# Designing a nanobody against an SDR family oxidoreductase from Actinomycetota

Target: MILQNRFAGKVCIVTGAESGIGNATATRFAEEGAIVFGLGLDQTQGLSWQEDQQEKKRKVTFLKVDVSNQSEVKEAIEQIVKGQNRIDVLVNNAGVFDYHKIEDLTEDTWDRVMAVNVKSMYLTSKYCIPAMRPNGGAIINIASVHAFATMDSVPVYAASKGAVVALSRQMAIDYIQDGIRVNSVVVGGVNTAMSHKHASSLGKTLDELGFVQDPRVLGRTADPAEIAAGITYLASDDASFVVGSAFLIDGGLTANL

Starting nanobody (both chains numbered sequentially): DVQLQESGGGSVQAGGSLTLSCTASGLVYRILQTGWYRQAPGKERELIATIARDGYTSYKDSVQGRFIITRDNTGDNTKSTVTLQMNRLKPEDTAVYYCNTIQEDYFRKTWGQGTRVTVSS

Folding the sequences together gives this model.
Amino acid sequence: MILQNRFAGKVCIVTGAESGIGNATATRFAEEGAIVFGLGLDQTQGLSWQEDQQEKKRKVTFLKVDVSNQSEVKEAIEQIVKGQNRIDVLVNNAGVFDYHKIEDLTEDTWDRVMAVNVKSMYLTSKYCIPAMRPNGGAIINIASVHAFATMDSVPVYAASKGAVVALSRQMAIDYIQDGIRVNSVVVGGVNTAMSHKHASSLGKTLDELGFVQDPRVLGRTADPAEIAAGITYLASDDASFVVGSAFLIDGGLTANL
Amino acid sequence: DVQLQESGGGSVQAGGSLTLSCTASGLVYRILQTGWYRQAPGKERELIATIARDGYTSYKDSVQGRFIITRDNTGDNTKSTVTLQMNRLKPEDTAVYYCNTIQEDYFRKTWGQGTRVTVSS
Repeated sequence: MILQNRFAGKVCIVTGAESGIGNATATRFAEEGAIVFGLGLDQTQGLSWQEDQQEKKRKVTFLKVDVSNQSEVKEAIEQIVKGQNRIDVLVNNAGVFDYHKIEDLTEDTWDRVMAVNVKSMYLTSKYCIPAMRPNGGAIINIASVHAFATMDSVPVYAASKGAVVALSRQMAIDYIQDGIRVNSVVVGGVNTAMSHKHASSLGKTLDELGFVQDPRVLGRTADPAEIAAGITYLASDDASFVVGSAFLIDGGLTANL
Repeated sequence: DVQLQESGGGSVQAGGSLTLSCTASGLVYRILQTGWYRQAPGKERELIATIARDGYTSYKDSVQGRFIITRDNTGDNTKSTVTLQMNRLKPEDTAVYYCNTIQEDYFRKTWGQGTRVTVSS
């Protein structure tokens, strides 16, 4: 892949950066010259990623942050702003899954999913936006195909991802005059970075571990890097006319009935 | 795909304890959530405990405080074991217990064969 340095000197914040889409996205920003702050809960994985990237002469920092906790988010963002004096890109990727029928779903589980998947995007945006106004920038919120086409027994997960799409649309119109573009990414079917590490530890490819292709679509799930490519496009100046979009990256999953 | 093997069932007197195990093999890194269900004679199958990929747990009120779901976070990358520690068992806990996984491959579901638990008064 040819790196284009699209983000040289840009300050990028990615939540859930220690694994999956968040890790691929944070890595892609760093490859393109960004100063990257990855926020997440798994400090061991996060610091390992930080060390690997710093060995490649990339400017990355991992911060252990519970994104559903206002004081932790506030402190982390204020620290970044104090050191960098700007924020150019915010990627709200942190999220959790739940599977319960609505009558089996506890209030505590409902509150946790909504806090991590929805409130976190409000909290990070609340503290990032003042630092983003001087230069403009981009906010990308990771939603899911489940905001639009879903399955049995995921009421809180689906509701949370629908809320992400709605919140993104509202923020897009509220901050367009500040030069801040807000979009959501509607994701379906992704192989995580953990998938490749697991296959490599066994001396196998992902295909040899029996990844089943869906015949209705591209016949495979996405590599996290394929989602990261779309996220970094949306964050780039090439996406200057993309505002308030629910940008679908699902390999054709929801286009097929 | 993921395959599940349950073990640990049996008979116990009321007030006793049992530990159930659900060992997943295959594409275990794709598991988003593991759950324990049970089905008592003449009753519908009910979800009683879950553990998410990130370790978050949830329990039905009838087992809260008595049952503990945990996952082994170490060892073989080809296997994942989830246990259900059942304490202070009551006769009404008598059922066939099933483990189930939800996988990120389009939220594919996989079920275990079931293991019987009998609690005598």

All structures and binding outcomes here are predictions from modeled complexes, not measurements.

## Leu27Ser and Val28Thr

Q: What do these polar mutations in the nanobody's CDR1 do?

A: The calculation disfavors them. Neither original residue holds a steady contact. The binder shifts, bringing Thr28 against target Met194 and Tyr29 against target Asn191, but these gains do not explain the setback. The starting design remains the current lead.

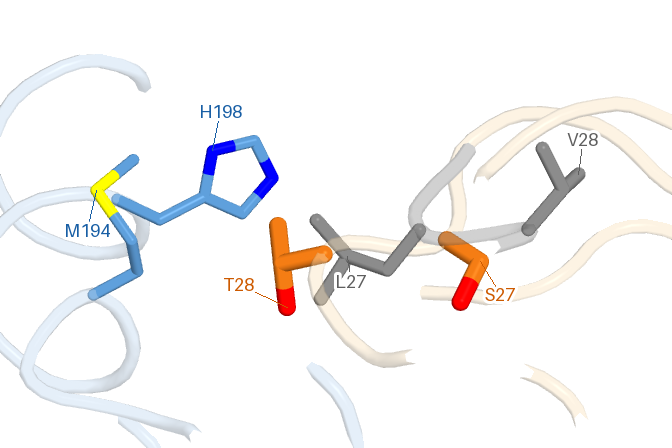
Val28Thr and Leu27Ser near target Met194 and His198, old binder overlaid on the new pose (old side chains gray, new orange, target blue). In every panel, a dashed line is a polar contact in that particular model; some don't hold up in repeat predictions, and the text doesn't count them.

## Tyr29Phe and Arg30Trp

Q: What about different aromatics in CDR1?

A: This design is favored and becomes the current lead. The old residues only graze the target. Phe29 now rests against its Ala193, Met194 and His198, while Trp30 meets Phe211 and hydrogen-bonds to Asn191 and the Ala193 backbone. Binder Glu104 also engages target Thr192. Together, the rings probably bury more surface.

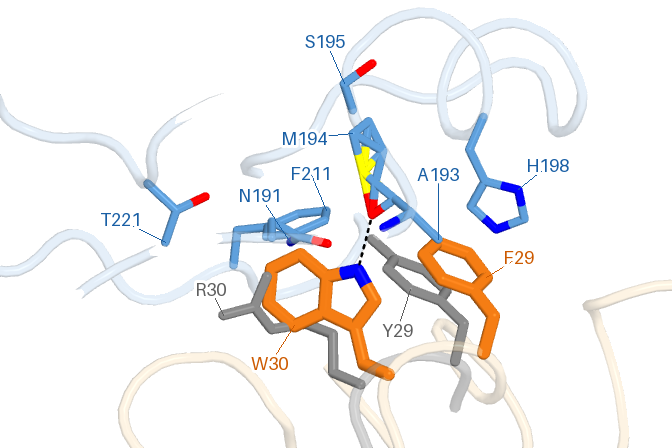
Arg30Trp and Tyr29Phe beside target Asn191, Met194 and Phe211.

## Gly26Ala, Leu32Pro and Arg53Pro

Q: How do stiffer CDR1 and CDR2 backbones fare?

A: They are strongly disfavored, with no reliable binding mode. Of the replaced residues, only Leu32 has a steady partner, target Phe97. Proline restricts the backbone and removes its hydrogen-bond donor, possibly distorting the loops.

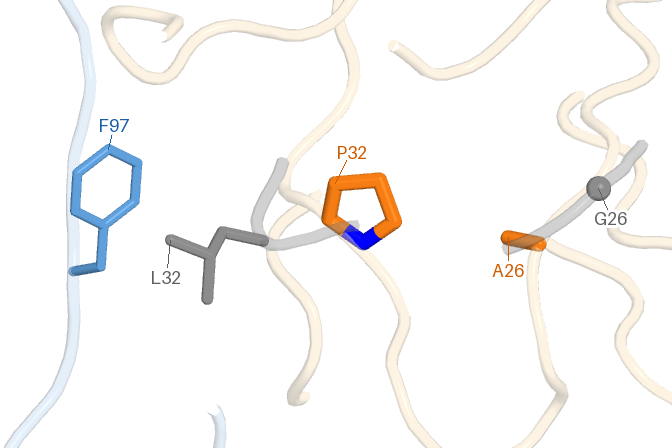
Leu32Pro and Gly26Ala overlaid on the earlier pose, with target Phe97.

## Leu27Met, Gln33Arg and Thr50Ser

Q: What follows from changing these CDR1 and CDR2 contacts?

A: The calculation strongly disfavors the design and cannot place it confidently. In the current lead, Leu27 touches target Leu209 and Phe211, Gln33 hydrogen-bonds to the target's Tyr99 backbone, and Thr50 to its His100. Bulky, charged arginine may fit poorly, though no mutation is isolated.

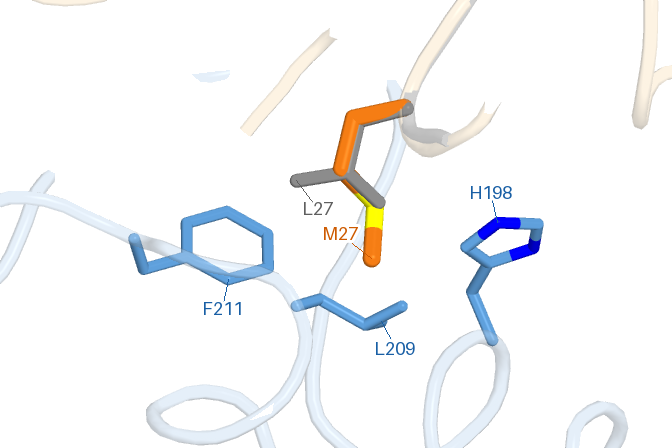
Leu27Met overlaid on the earlier pose, near target Leu209 and Phe211.

## Leu27Ser, Tyr56Trp and Lys109Gln

Q: What if mutations span all the CDRs?

A: The combination is favored, and all three carry forward. In CDR2, Trp56 covers target Thr109 and Arg112, as tyrosine does, and extends to Asp108. In CDR3, Gln109 keeps the hydrogen bond to target Tyr99 but gives up the salt bridge to Asp152. Ser27 leaves the target, and binder Phe29 and Trp30 shed some contacts. The broader ring may outweigh these losses.

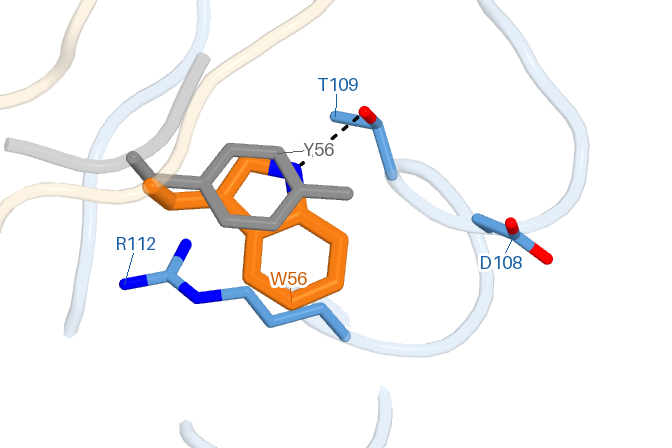
Tyr56Trp against target Asp108, Thr109 and Arg112.

## Thr50Tyr and Phe107Ser

Q: Can CDR2 gain a ring while CDR3 loses one?

A: The exchange is heavily disfavored, leaving the binding mode uncertain. Binder Phe107 nestles among target Phe97, His146, Met151 and Tyr157, a largely nonpolar pocket that serine is unlikely to fill. Tyrosine may also crowd target His100, which Thr50 touches.

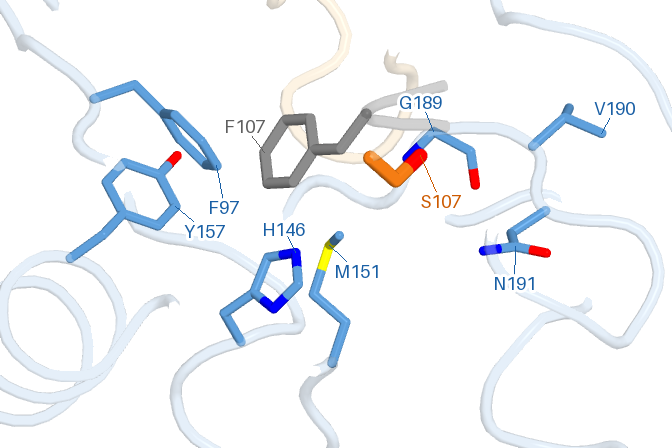
Phe107Ser among target Phe97, His146, Met151 and Tyr157.

## Trp56His and Gln109Leu

Q: How does a smaller CDR2 ring combine with leucine in CDR3?

A: Strongly disfavored, says the calculation. His56 retains tryptophan's partners, so the contacts explain little there. Leu109 still touches target Tyr99 but cannot make glutamine's side-chain hydrogen bond. That loss, or the smaller ring's reduced coverage, could be responsible.

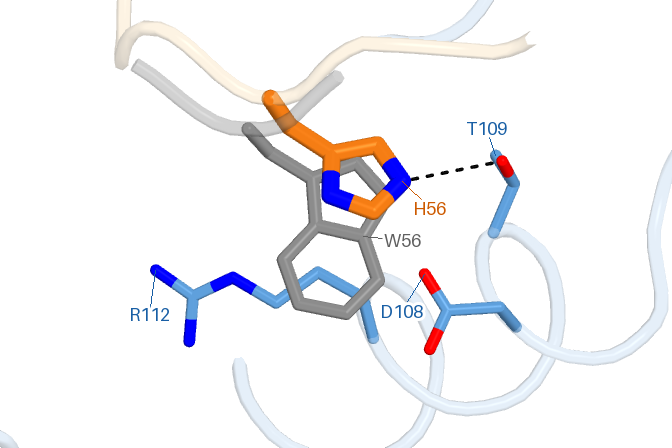
Trp56His beside target Asp108, Thr109 and Arg112.

## Val28Thr and Arg53Leu

Q: What happens at these CDR1 and CDR2 positions, which lack steady contacts?

A: The calculation favors the pair, making it the current lead. Thr28 only brushes the target around Met194, and Leu53 finds no partner. The binder shifts: Phe29 gains target Asn191 and Thr221, Trp30 gains Ser19, and framework Lys60 loses its salt bridge to target Asp104. The benefit seems indirect. Val28Thr also appears in an earlier disfavored design, so context may matter.

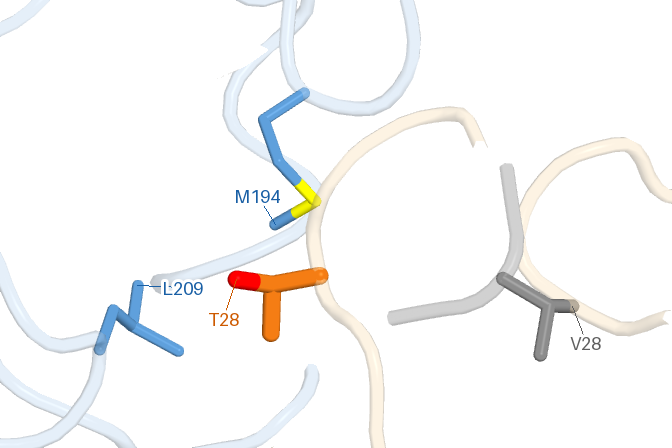
Val28Thr near target Met194 and Leu209, old binder overlaid on the new pose.

## Trp56Asp and Gln109Phe

Q: What about an acid in CDR2 and a ring in CDR3?

A: This design is strongly disfavored and has no dependable placement. Aspartate could pair with target Arg112, but it sacrifices the broad ring and may repel target Asp108. Phenylalanine cannot supply glutamine's hydrogen bond to target Tyr99.

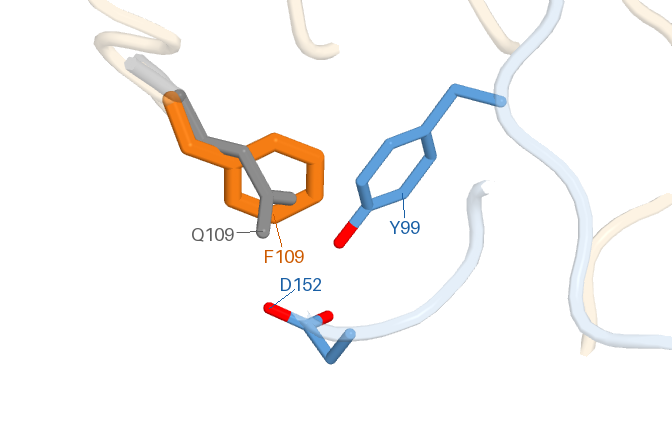
Gln109Phe overlaid on the earlier pose, near target Tyr99 and Asp152.

## Phe29Trp, Ile102Val and Phe107Leu

Q: Can these hydrophobic residues in CDR1 and CDR3 be resized?

A: The calculation disfavors the result. The binder shifts, and Trp29 trades target Asn191, Phe211 and Thr221 for Met194. Val102 loses target Phe97, while Leu107 no longer reaches His146, Val154 or Tyr157. Binder Trp30 loses contacts too. Shape apparently matters alongside hydrophobicity.

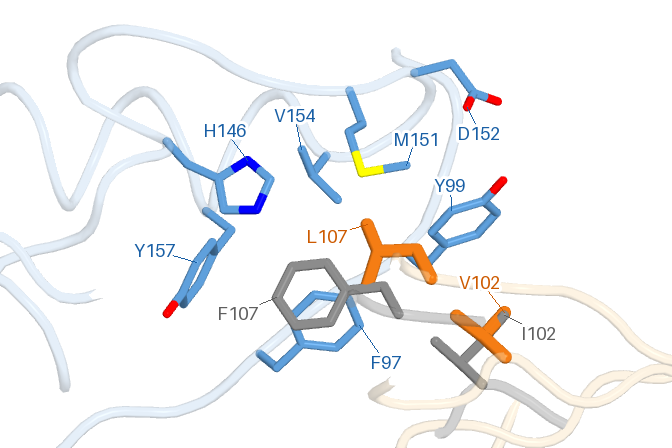
Phe107Leu and Ile102Val with target Phe97, Tyr99, His146 and Tyr157.

## Leu32Met and Asp54Trp

Q: How does a flexible CDR1 side chain fare with a bulky one in CDR2?

A: The pair is strongly disfavored, and no convincing complex emerges. Tryptophan cannot replace Asp54's salt bridge to target Arg112, a plausible cost. Methionine may also fit target Phe97 less snugly than leucine.

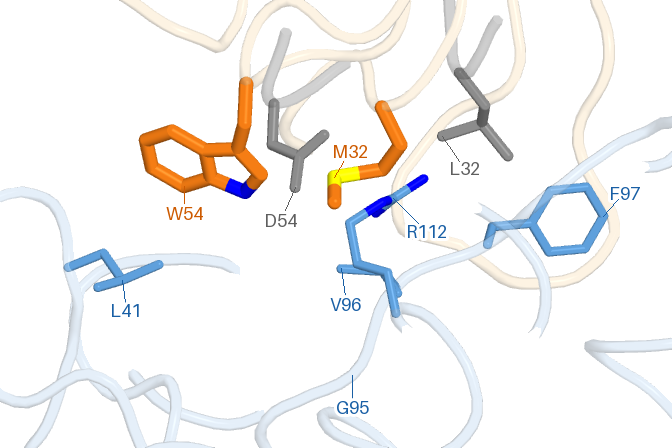
Asp54Trp and Leu32Met with target Phe97 and Arg112.

## Ile102Gln and Tyr106Thr

Q: What do these polar replacements do in CDR3?

A: The calculation disfavors them by a wide margin. Gln102 keeps target Tyr99 but loses Phe97. Tyr106 lies against target Gly189, Thr221 and Leu253 and hydrogen-bonds to the Arg220 backbone, whereas threonine merely grazes Met151, presumably too short to span that site.

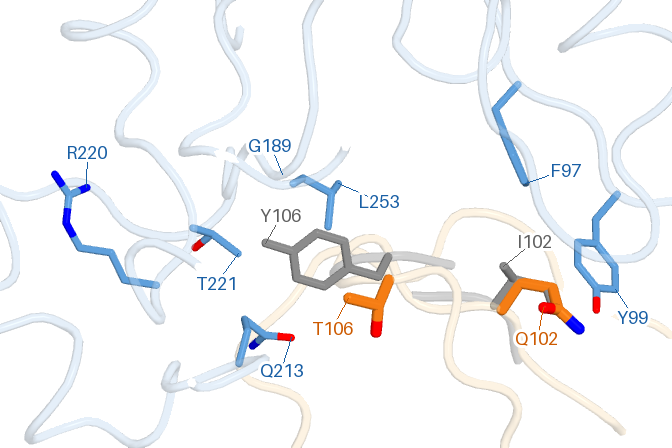
Tyr106Thr and Ile102Gln with target Phe97, Tyr99, Arg220 and Thr221.

## Leu32Pro and Tyr59Phe

Q: What if proline enters CDR1 and a hydroxyl leaves CDR2?

A: The design is heavily disfavored. Pro32 still touches target Phe97, and Phe59 loses only a faint contact with target Thr106. However, the binder shifts, pulling Phe29 off target Asn191 and Thr221, and Trp30 off Ala193. Proline may be reshaping CDR1.

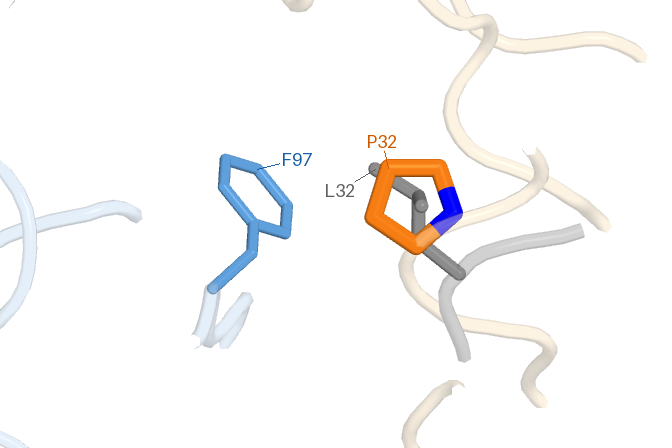
Leu32Pro beside target Phe97.

## Phe29Leu, Trp56Asp and Ser58Leu

Q: How do these CDR1 and CDR2 mutations combine?

A: They are strongly disfavored, without a trustworthy binding mode. Ser58 hardly meets the target, but the other mutations remove rings from the target's Phe211 and Arg112 patches. Losing both flat surfaces is a likely cause.

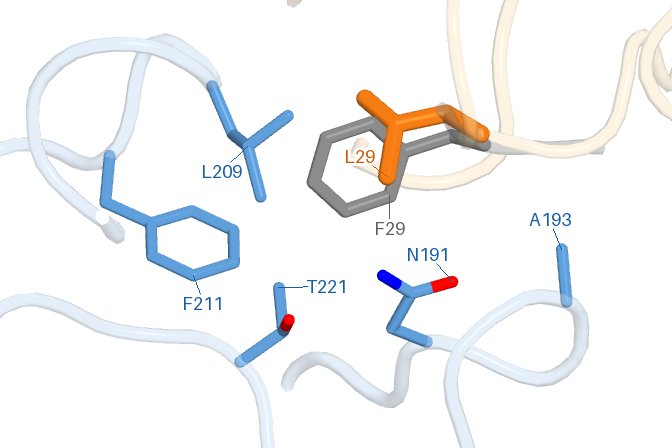
Phe29Leu overlaid on the earlier pose, near target Asn191, Phe211 and Thr221.

## Phe107Lys and Gln109Phe

Q: What comes of this charge and this ring in CDR3?

A: The calculation disfavors them. Lys107 abandons the pocket, which probably suits a charge poorly, and only skims target Gln213. Phe109 loses target Tyr99. Binder Tyr106 leaves its own site for target Phe97 and His146, perhaps partly compensating.

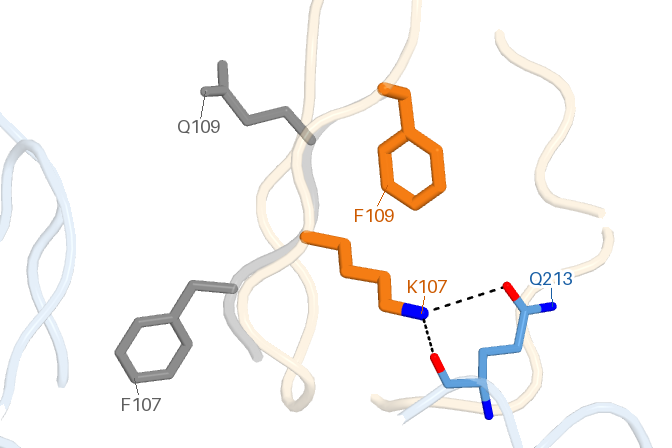
Phe107Lys and Gln109Phe with target Gln213, old binder overlaid on the new pose.

## Phe29Tyr, Trp56Ala and Ser58Thr

Q: What if CDR1 regains its tyrosine while CDR2 changes?

A: This design is strongly disfavored and cannot be positioned reliably. The mutations at 29 and 58 add little bulk, whereas alanine removes the ring covering target Asp108, Thr109 and Arg112. That is the likeliest cause, though it is not tested alone.

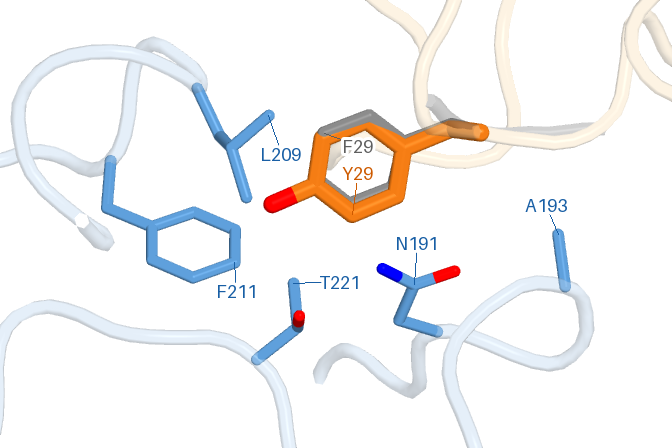
Phe29Tyr overlaid on the earlier pose, near target Asn191, Phe211 and Thr221.

## Phe29Asp and Tyr59Ser

Q: Can small polar residues replace these CDR1 and CDR2 rings?

A: The pair is disfavored. Ser59 grazes target Thr106 just as tyrosine does, but Asp29 keeps none of phenylalanine's contacts. The binder shifts, and its Glu104 loses target Val190 and a bond to the Thr192 backbone. The missing ring at 29 seems the larger cost.

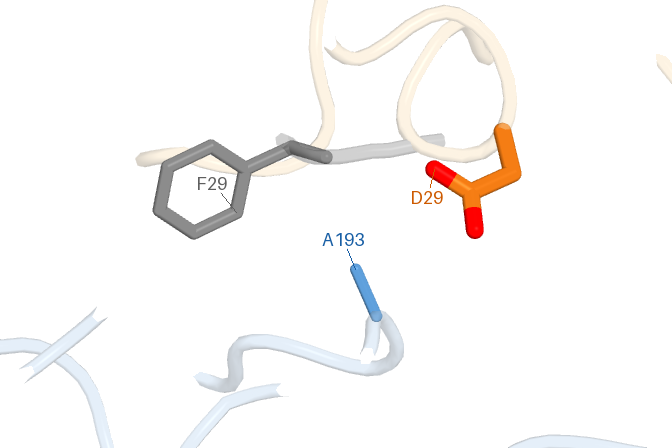
Phe29Asp near target Ala193, old binder overlaid on the new pose.

## What this target wants

The best design carries Leu27Ser, Val28Thr, Tyr29Phe, Arg30Trp, Arg53Leu, Tyr56Trp and Lys109Gln. The calculation strongly favors it over the start and models its interface confidently.

Final nanobody: DVQLQESGGGSVQAGGSLTLSCTASGSTFWILQTGWYRQAPGKERELIATIALDGWTSYKDSVQGRFIITRDNTGDNTKSTVTLQMNRLKPEDTAVYYCNTIQEDYFRQTWGQGTRVTVSS

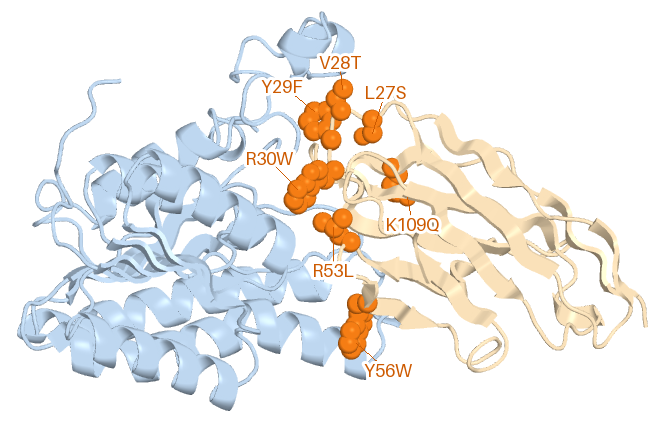
The final complex, target pale blue and binder pale orange, with mutated side chains as orange spheres.

Because mutations come in groups, individual preferences are inferred. The predictions favor binder aromatics across several patches: Phe29 and Trp30 along the target's 191–193 loop, Trp56 over its Asp108–Arg112 helix, Tyr106 by its Thr221, and Phe107 in the pocket lined by its Phe97, His146 and Tyr157. Nonpolar Leu32 and Ile102 suit target Phe97, as framework Leu47 suits target His100.

The favored design also has matched polar pairs: binder Gln33 and Gln109 with target Tyr99, Thr50 with target His100, Asp54 with target Arg112, and Glu104 with target Thr192.

The predictions argue against shrinking the aromatics, putting proline at binder position 32, adding bulk at 50 or 54, and replacing the hydrogen-bonding side chain at 109 with a nonpolar one.